The target was a YbaK/EbsC family protein from Alphaproteobacteria.

Target sequence: MTPEAVRKYLAEHAPDLELVELPEAHTTDYISREWKVLPAQVAKTLTLRVGGDAKIVVTCGDSRLDNRKVKDVLGGKGRMMPGPEASEITGHPVGGITPLCLARPLPVFFDVQLKRFDEVVTAACSTHAAIRIPPERFAELVDATWVDICSDP

Starting minibinder sequence: SEQAAILRRYIDRLRRWFEEIKASGEDKDGGMALNEIEVDLFHILLFAHQSPEIAEEVRRFLAEIRAQ

Predicted complex (target, then binder):
């Protein structure tokens, strides 16, 4: 899966959203100055194994999964997939994993703390591509279930 | 810059967390905390391109985690 495939997906399903490719020289300036987005506003995508099943969990960049809530909400102890396993199951490169355009249908869960922000930034199948998107719009696009799964700040 | 200071504090928090895991020897939950730190470090790289020193530090940190 590539950023170009994500761009094509957005053109069909959310044409108002812009995928930004992050060239080496200008990337940090664009995200931090033009978008005025803090690192905490990154919607990070985590790939878990729970009872042998793969589940996608999206949380704020400043949040940490709470193991007790993972067990209660997802039905068992979670194990986060190492990068190569996560890449294989999602079809995305390590560092660019996103719930968008998954290689196979996987259940997707969004942590409720994402709603703190008007917009979040997420990877788009590359360490050099990102999308700025409202969190509720993001959850709708990927058919996510809202959960409370992270430790308090 | 102000952004570099924010990123430096974030990296320092991740380093402290990593050191806690190593000291406790308790990352027995399938490496879940270490993998979450790795994901956070990749997201810092989205912001760190202007600072080669920060980007290189993040890459070294990733290598330390992968050696675990």
């Amino acid at each position: 899966m590539t950023p170009e495939a994500v761009r094509k997906y957005l053109a069909e399903h959310a044409p108002d959203l812009e995928l930004v490719e992050l060239p080496e020289a200008h990337t940090t300036d664009y995200i931090s100055r033009e978008w005025k987005v803090l690192p905490a506003q990154v919607a990070k995508t985590l790939t878990l194994r729970v009872g042998g099943d793969a589940k996608i969990v999206v949380t704020c960049g400043d949040s940490r999964l709470d193991n007790r809530k993972v067990k209660d909400v997802l039905g068992g102890k979670g194990r986060m997939m190492p990068g190569p396993e996560a890449s294989e199951i999602t079809g995305h490169p390590v560092g660019g994993i996103t719930p968008l355009c998954l290689a196979r249908p996987l259940p997707v869960f969004f942590d409720v703390q994402l709603k703190r922000f008007d917009e979040v930034v997420t990877a788009a199948c590359s360490t050099h591509a990102a999308i700025r998107i409202p969190p509720e719009r993001f959850a709708e696009l990927v058919d996510a279930t809202w959960v409370d799964i992270c430790s308090d700040p | 810059s102000e952004q570099a200071a924010i990123l430096r504090r974030y990296i320092d928090r991740l380093r402290r967390w990593f050191e806690e895991i190593k000291a406790s020897g308790e990352d027995k939950d399938g490496g879940m905390a270490l993998n979450e730190i790795e994901v956070d470090l990749f997201h810092i790289l989205l912001f760190a391109h202007q600072s080669p020193e920060i980007a290189e530090e993040v890459r070294r940190f990733l290598a330390e985690i992968r050696a675990q």

Nothing was measured in the laboratory; all structures and effects on binding were computational predictions.

## Step 1: M32→Y

M32→Y, in binder helix 2, was predicted to leave binding unchanged, and the starting design remained the current lead. The tyrosine lay against target L65, N67, G78, R79 and M80. The starting design could not be placed reliably on the target, so there were no methionine contacts for comparison.

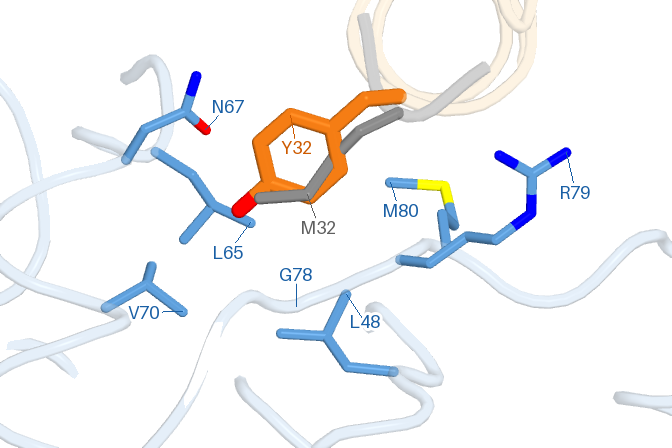
M32→Y is shown near target L65, N67, G78 and M80, with the old side chain gray, the new one orange and target residues blue. These views use one predicted model apiece and draw its polar contacts as dashes; only those that persist from model to model count as bonds in the text.

## Step 2: F42→M + F47→V

The helix 2 pair F42→M + F47→V made no appreciable difference to predicted binding and was dropped. Binder M42 met target V94 and G95, while binder V47 met target V37. These largely nonpolar contacts brought no evident advantage over the poorly defined starting complex.

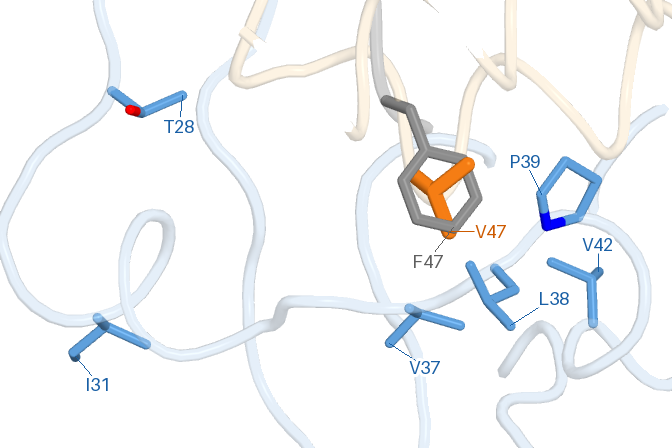
F47→V is shown with target V37, P39 and V42.

## Step 3: K28→E

K28→E was also neutral for predicted binding and was not kept. It reversed a charge in the loop before binder helix 2, but the binder's placement was uncertain with either residue, leaving no contacts to interpret.

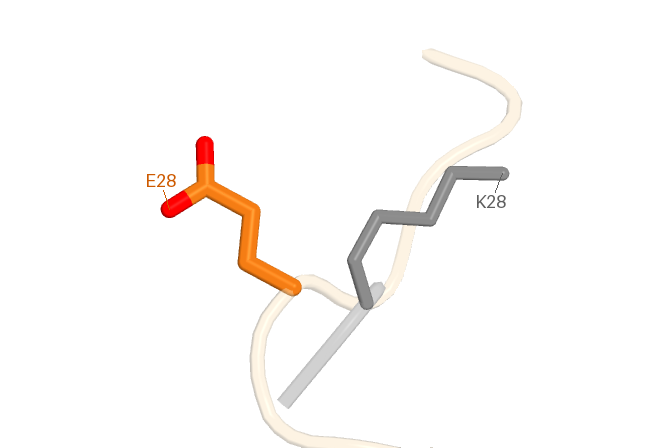
K28→E is shown with no target residue close enough to draw.

## Step 4: F42→N + H49→Y

F42→N + H49→Y was predicted to improve binding and gave a new lead. Y49, in the loop after binder helix 2, rested against target S32, whereas binder N42 had no consistent partner. Either the larger ring at 49 or the removal of a bulky hydrophobic group at 42 may have helped; their effects were not separated.

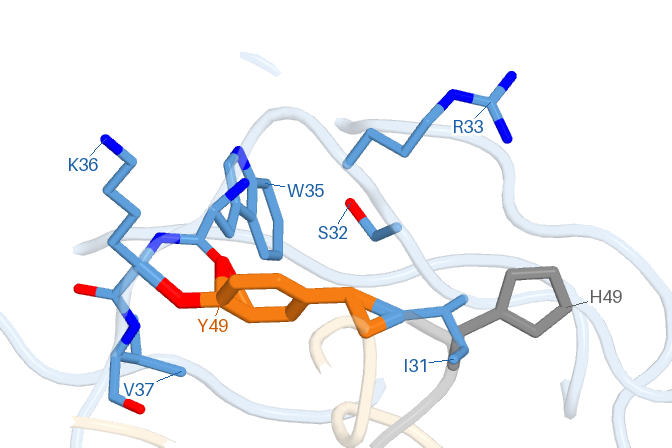
H49→Y is shown near target I31, S32 and W35, with the old binder superimposed on the new pose.

## Step 5: N35→G

N35→G, in helix 2, was predicted to improve binding further and was carried forward. The asparagine had leaned on target M80, which the glycine only grazed. Binder E36 exchanged target M80 for L46, and binder M32 gained target R79. Glycine usually destabilizes helices, but removing this side chain may have let its neighbours settle more favorably.

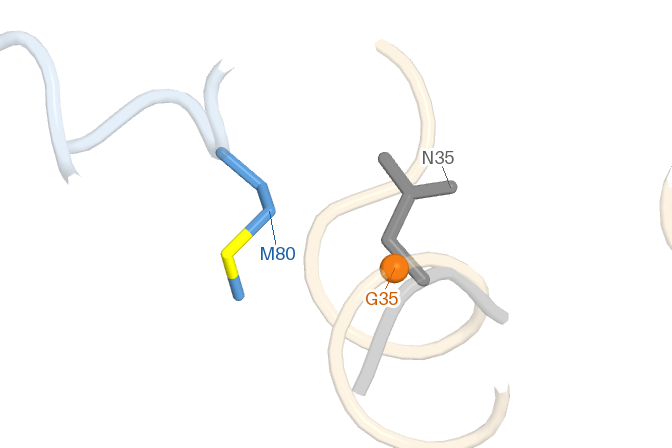
N35→G is shown beside target M80.

## Step 6: R13→P + M32→A + D40→N + F47→A

Together, R13→P + M32→A + D40→N + F47→A were predicted to impair binding and were discarded. In helix 1, binder R13 had hydrogen-bonded to the backbone of target D62, although close to the like charge of target R64; proline made no lasting contact. Binder M32 had touched target L48, G78, R79 and M80, while alanine only skimmed M80. At binder position 40, a salt bridge to target K44 became a hydrogen bond, and position 47 moved from target V42 and V121 to V37 and P39.

The whole binder shifted, with its H43 replacing its Y10 as hydrogen-bond partner of the target G61 backbone. A proline within a helix and the loss of two large hydrophobic groups were plausible causes, though neither was isolated.

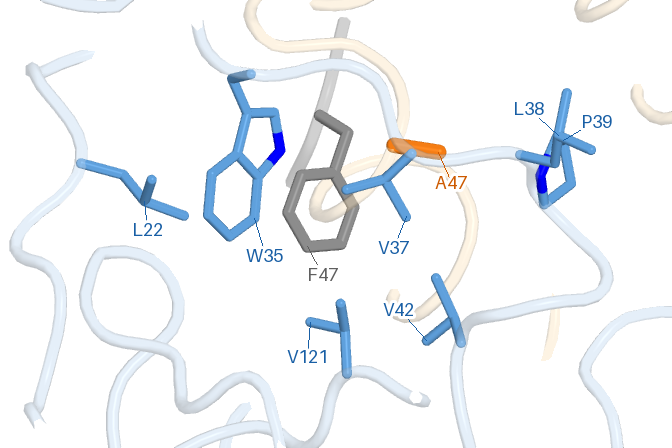
F47→A is shown with target V37, P39, V42 and V121.

## Step 7: F47→L

Predicted binding was about the same with F47→L, so the current lead kept phenylalanine. Leucine retained target V42 and traded V121 for V37 and P39, suggesting that this nonpolar surface could accept an aliphatic side chain as readily as a ring.

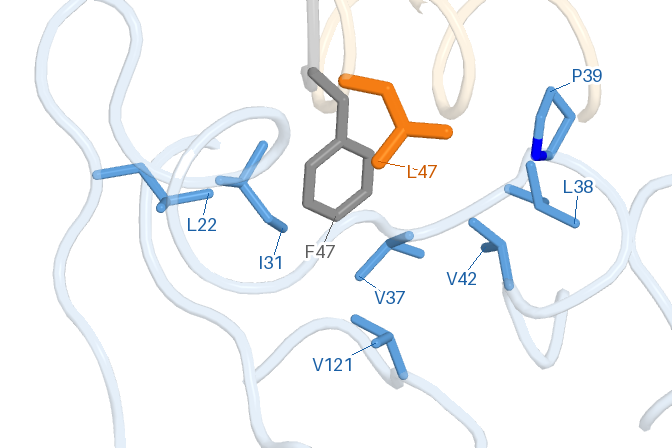
F47→L is shown among target V37, P39, V42 and V121.

## Step 8: M32→L

M32→L had little predicted effect on binding and was not adopted. Leucine kept target M80 and reached L65, but gave up L48, G78 and R79. Elsewhere, binder F47 gained target A130. The new hydrophobic contacts may have offset those lost.

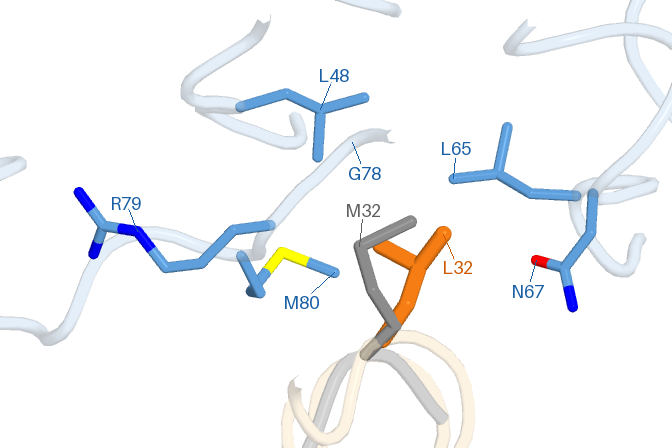
M32→L is shown with target L48, L65 and M80.

## Step 9: E36→D

E36→D, in helix 2, was predicted to impair binding and was rejected. The glutamate had lain along target K44, L46 and R64, forming a salt bridge with K44 and a hydrogen bond to the target L65 backbone. Aspartate preserved only the salt bridge. Because the charge was unchanged, the penalty probably came from a side chain shorter by one methylene.

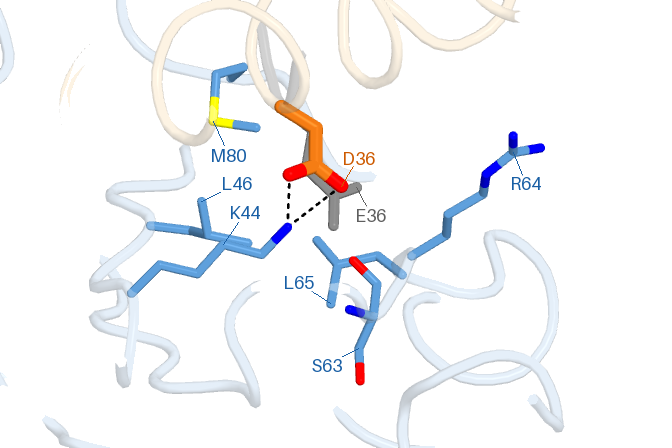
E36→D is shown with target K44, L46, R64 and L65.

## Step 10: G35→Y

G35→Y was likewise predicted to impair binding, and glycine stayed. Where glycine had only brushed target M80, tyrosine engaged both M80 and L46 of the target. Binder E36 gained packing against target L65 but lost it against K44. Since glycine also outperformed asparagine, this position seemed to benefit more from clearance than from added contact.

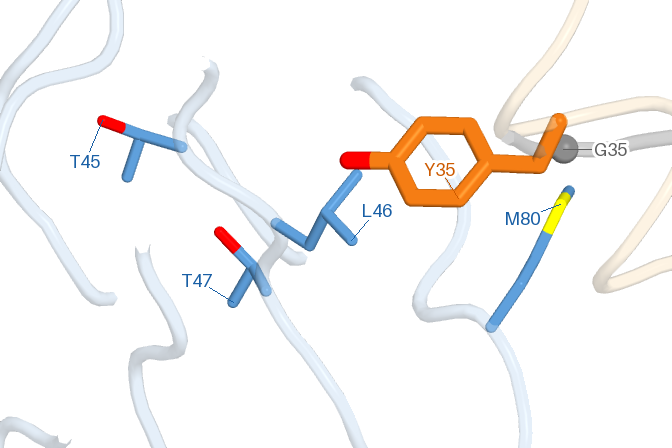
G35→Y is shown beside target L46 and M80.

## Step 11: N42→D

N42→D left predicted binding essentially as it was and was not retained. Both side chains made only glancing contact with target V94, so the added negative charge apparently had little to interact with.

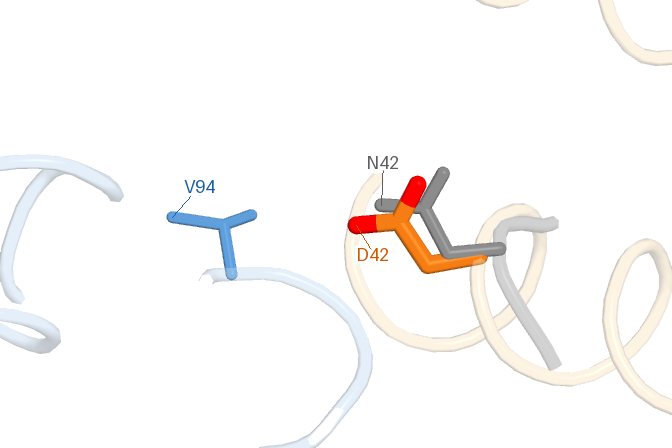
N42→D is shown near target V94.

## Step 12: L46→M

The helix 2 replacement L46→M was predicted to improve binding and entered the current lead. Methionine kept the leucine's contact with target L22 and extended to A123 and T127, while binder F47 gained target A130. The longer, unbranched side chain probably fitted a surface that leucine could not fully reach.

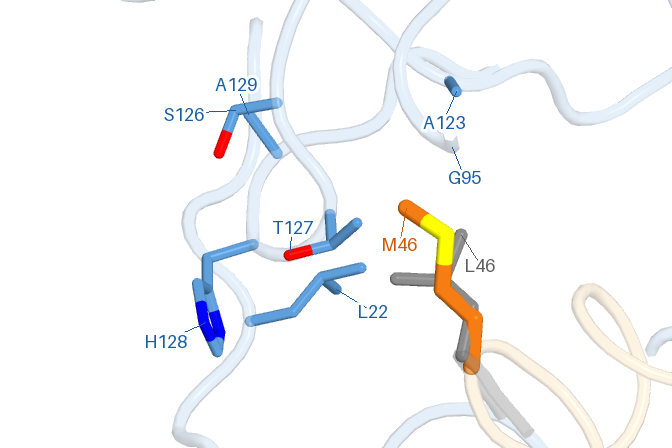
Binder L46→M is shown with target L22, A123 and T127.

## Step 13: Q3→E + M32→F + E36→Q + Y49→F

The combination Q3→E + M32→F + E36→Q + Y49→F was predicted to impair binding and was set aside. Binder Q36 still hydrogen-bonded to the target L65 backbone, but lost the salt bridge to target K44 and the packing against K44, L46 and R64. Binder F32 covered much of the methionine's site, adding target L65 and N67 and losing V70. Binder position 3 stayed marginal, moving from target S32 to K36, and binder F49 sat more firmly against target S32. The lost charge at 36 was a likely contributor, but was not tested alone.

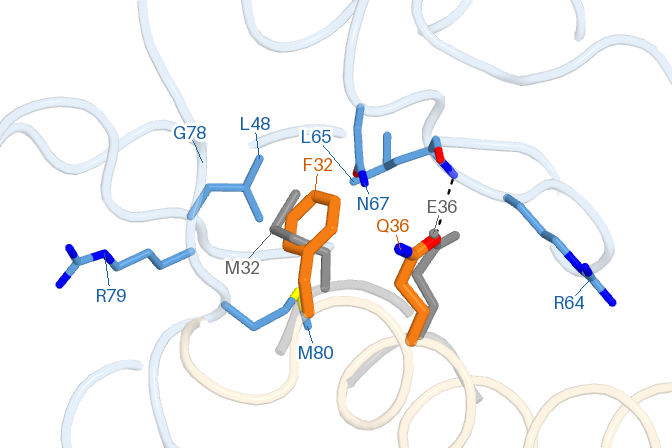
M32→F + E36→Q are shown with target L48, R64, L65 and M80.

## Step 14: Y10→F + K28→E + M32→Y + D40→N

Y10→F + K28→E + M32→Y + D40→N was predicted to improve binding, and all four replacements were kept. Relative to methionine, binder Y32 added target L65 and N67, lost M80, and hydrogen-bonded to the target G78 backbone. In helix 1, binder F10 lay against target P39, G61 and D62 without the tyrosine's hydrogen bond to the G61 backbone. Binder N40 now bonded to that backbone, giving up the salt bridge to target K44 while still touching it. Binder position 28 remained out of contact, and binder E20 gained a salt bridge to target R64.

No single replacement could be credited. M32→Y and K28→E had each been neutral in the starting design, and D40→N had belonged to an unfavorable set, so their value may have depended on the surrounding sequence.

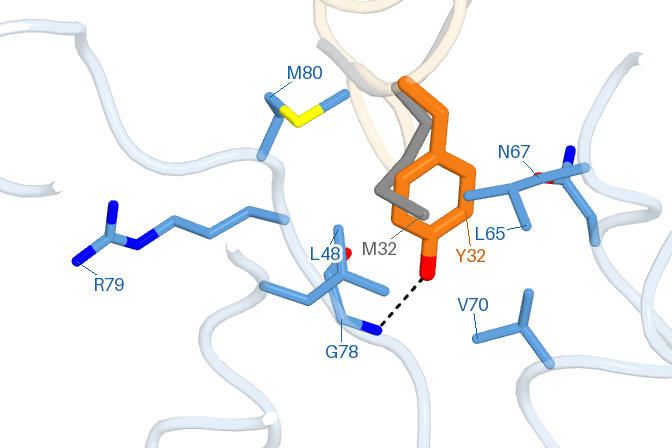
M32→Y is shown among target L48, L65, N67, V70 and G78.

## Step 15: R13→N + E20→D + F47→R + S51→E

R13→N + E20→D + F47→R + S51→E was predicted to impair binding severely, and the current lead stood. Binder F47 had contacted target L22, V42, V121 and A130; arginine instead lay against target V37 and hydrogen-bonded to its backbone. The shorter binder D20 lost the salt bridge to target R64. Binder N13 lost the arginine's faint contacts with target D62 and R64, and binder loop position 51 stayed unengaged. Placing a charge at a hydrophobic site and breaking an ion pair probably both cost something, in unknown proportions.

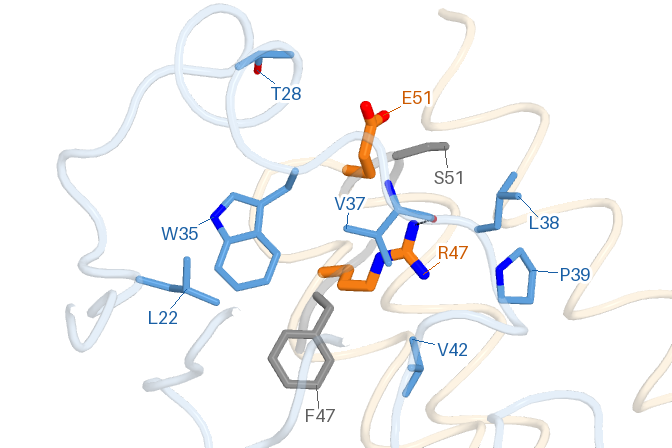
F47→R + S51→E are shown with target L22, V37 and V42.

## Step 16: F47→W

F47→W produced no clear change in predicted binding and was not taken forward. Tryptophan met the same target residues as phenylalanine: L22, V42, V121 and A130. Along with the leucine result, this suggested that hydrophobic character mattered more here than exact size.

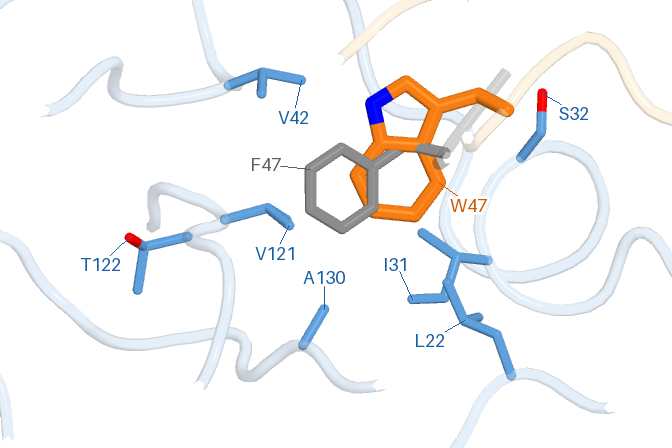
F47→W is shown with target L22, V42, V121 and A130.

## Step 17: G30→D

With G30→D, in the loop before helix 2, predicted binding held level and the current lead was unchanged. Glycine had grazed target K77 and G78, and aspartate added only a light touch on N67. No salt bridge formed with the nearby lysine, consistent with a peripheral position.

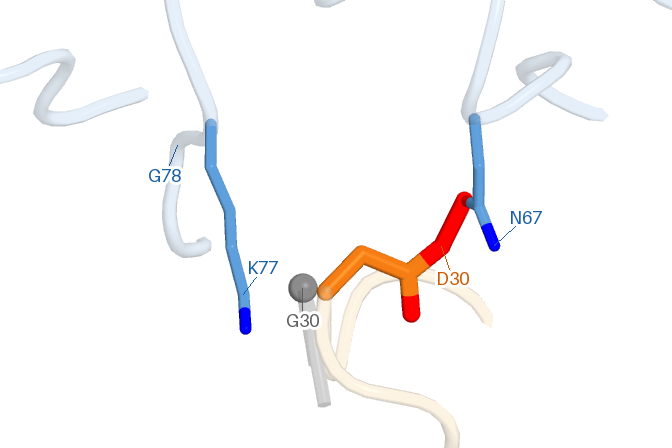
G30→D is shown near target N67, K77 and G78.

## Step 18: I44→V

I44→V, in helix 2, was predicted to improve binding and was adopted. Neither residue had a persistent target contact, so local contacts did not explain the result. In helix 1, however, binder E2 gained a salt bridge to target K36 and binder Q3 met target K36 and V37, while binder F47 in helix 2 lost target A130. The smaller side chain may have acted indirectly, by adjusting how the helices sat together.

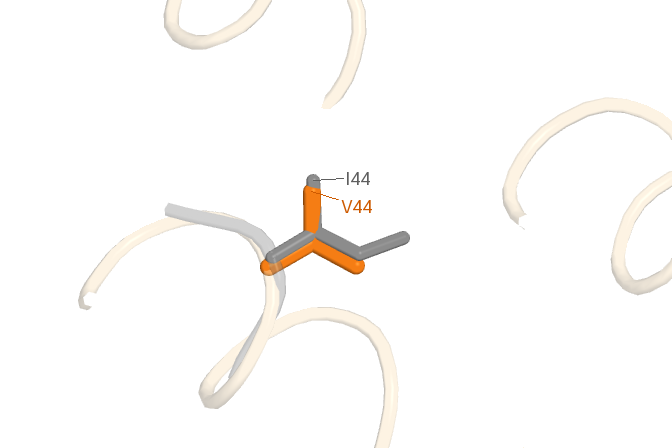
I44→V is shown with no target residue within drawing range.

## Step 19: L62→M

L62→M, in helix 3, was predicted neither to improve nor to impair binding and was left out. Neither side chain engaged the target. Packing against target K44 passed from binder N40 to binder E36, without evident consequence.

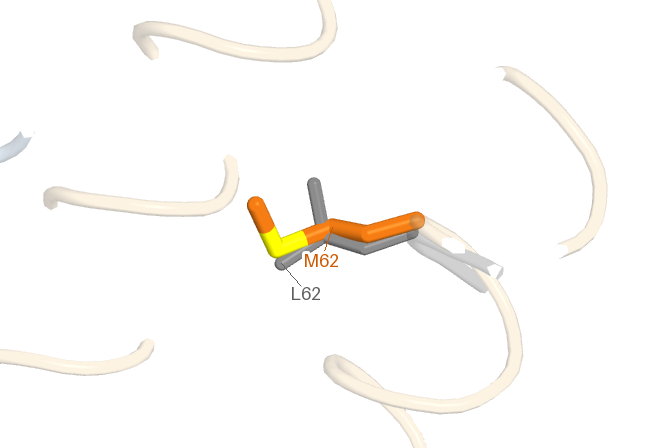
L62→M is shown without target residues, none being near enough.

## Final design

The best design was the lead from step 18, which was predicted to bind far better than the start and had a confidently modelled interface. It carried Y10→F + K28→E + M32→Y + N35→G + D40→N + F42→N + I44→V + L46→M + H49→Y.

Final sequence: SEQAAILRRFIDRLRRWFEEIKASGEDEDGGYALGEIEVNLNHVLMFAYQSPEIAEEVRRFLAEIRAQ

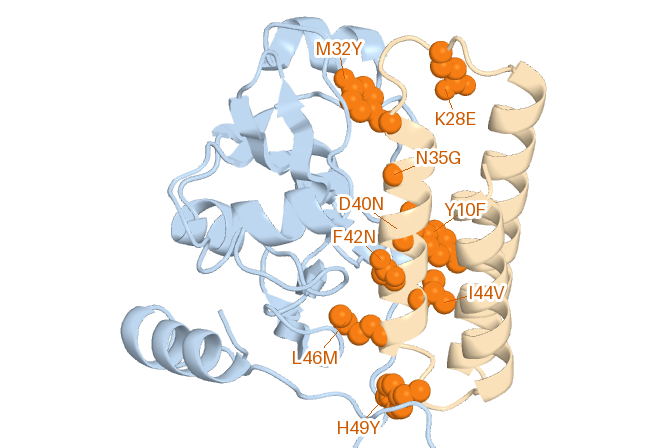
The final complex is shown with the target pale blue, the binder pale orange and side chains that differ from the start as orange spheres.

## What the predictions favored

Binder helix 2 carried most of the modelled interface. The predictions favored glutamate at 36, long enough to reach both target K44 and the L65 backbone, with glycine beside it at 35. They also favored methionine at 46, against target L22, A123 and T127. Position 47 accepted phenylalanine, leucine or tryptophan near target V42. Position 32 suited a large, mostly nonpolar residue; its tyrosine and the asparagine at 40 both hydrogen-bonded to the target backbone, although their benefit appeared only within a group.

Helix 1 supplied hydrophobic I6 and F10 against target P39, W17 against target R64, and acidic E2 and E20 paired with target K36 and R64, respectively. Valine was preferred to isoleucine at binder position 44, despite its lack of direct contact.

The predictions argued directly against shortening binder E36 or adding bulk at 35. On the weaker evidence of combined replacements, they also disfavored neutralizing E36, shortening E20, placing proline in helix 1, reducing positions 32 and 47 to alanine, and putting arginine at 47.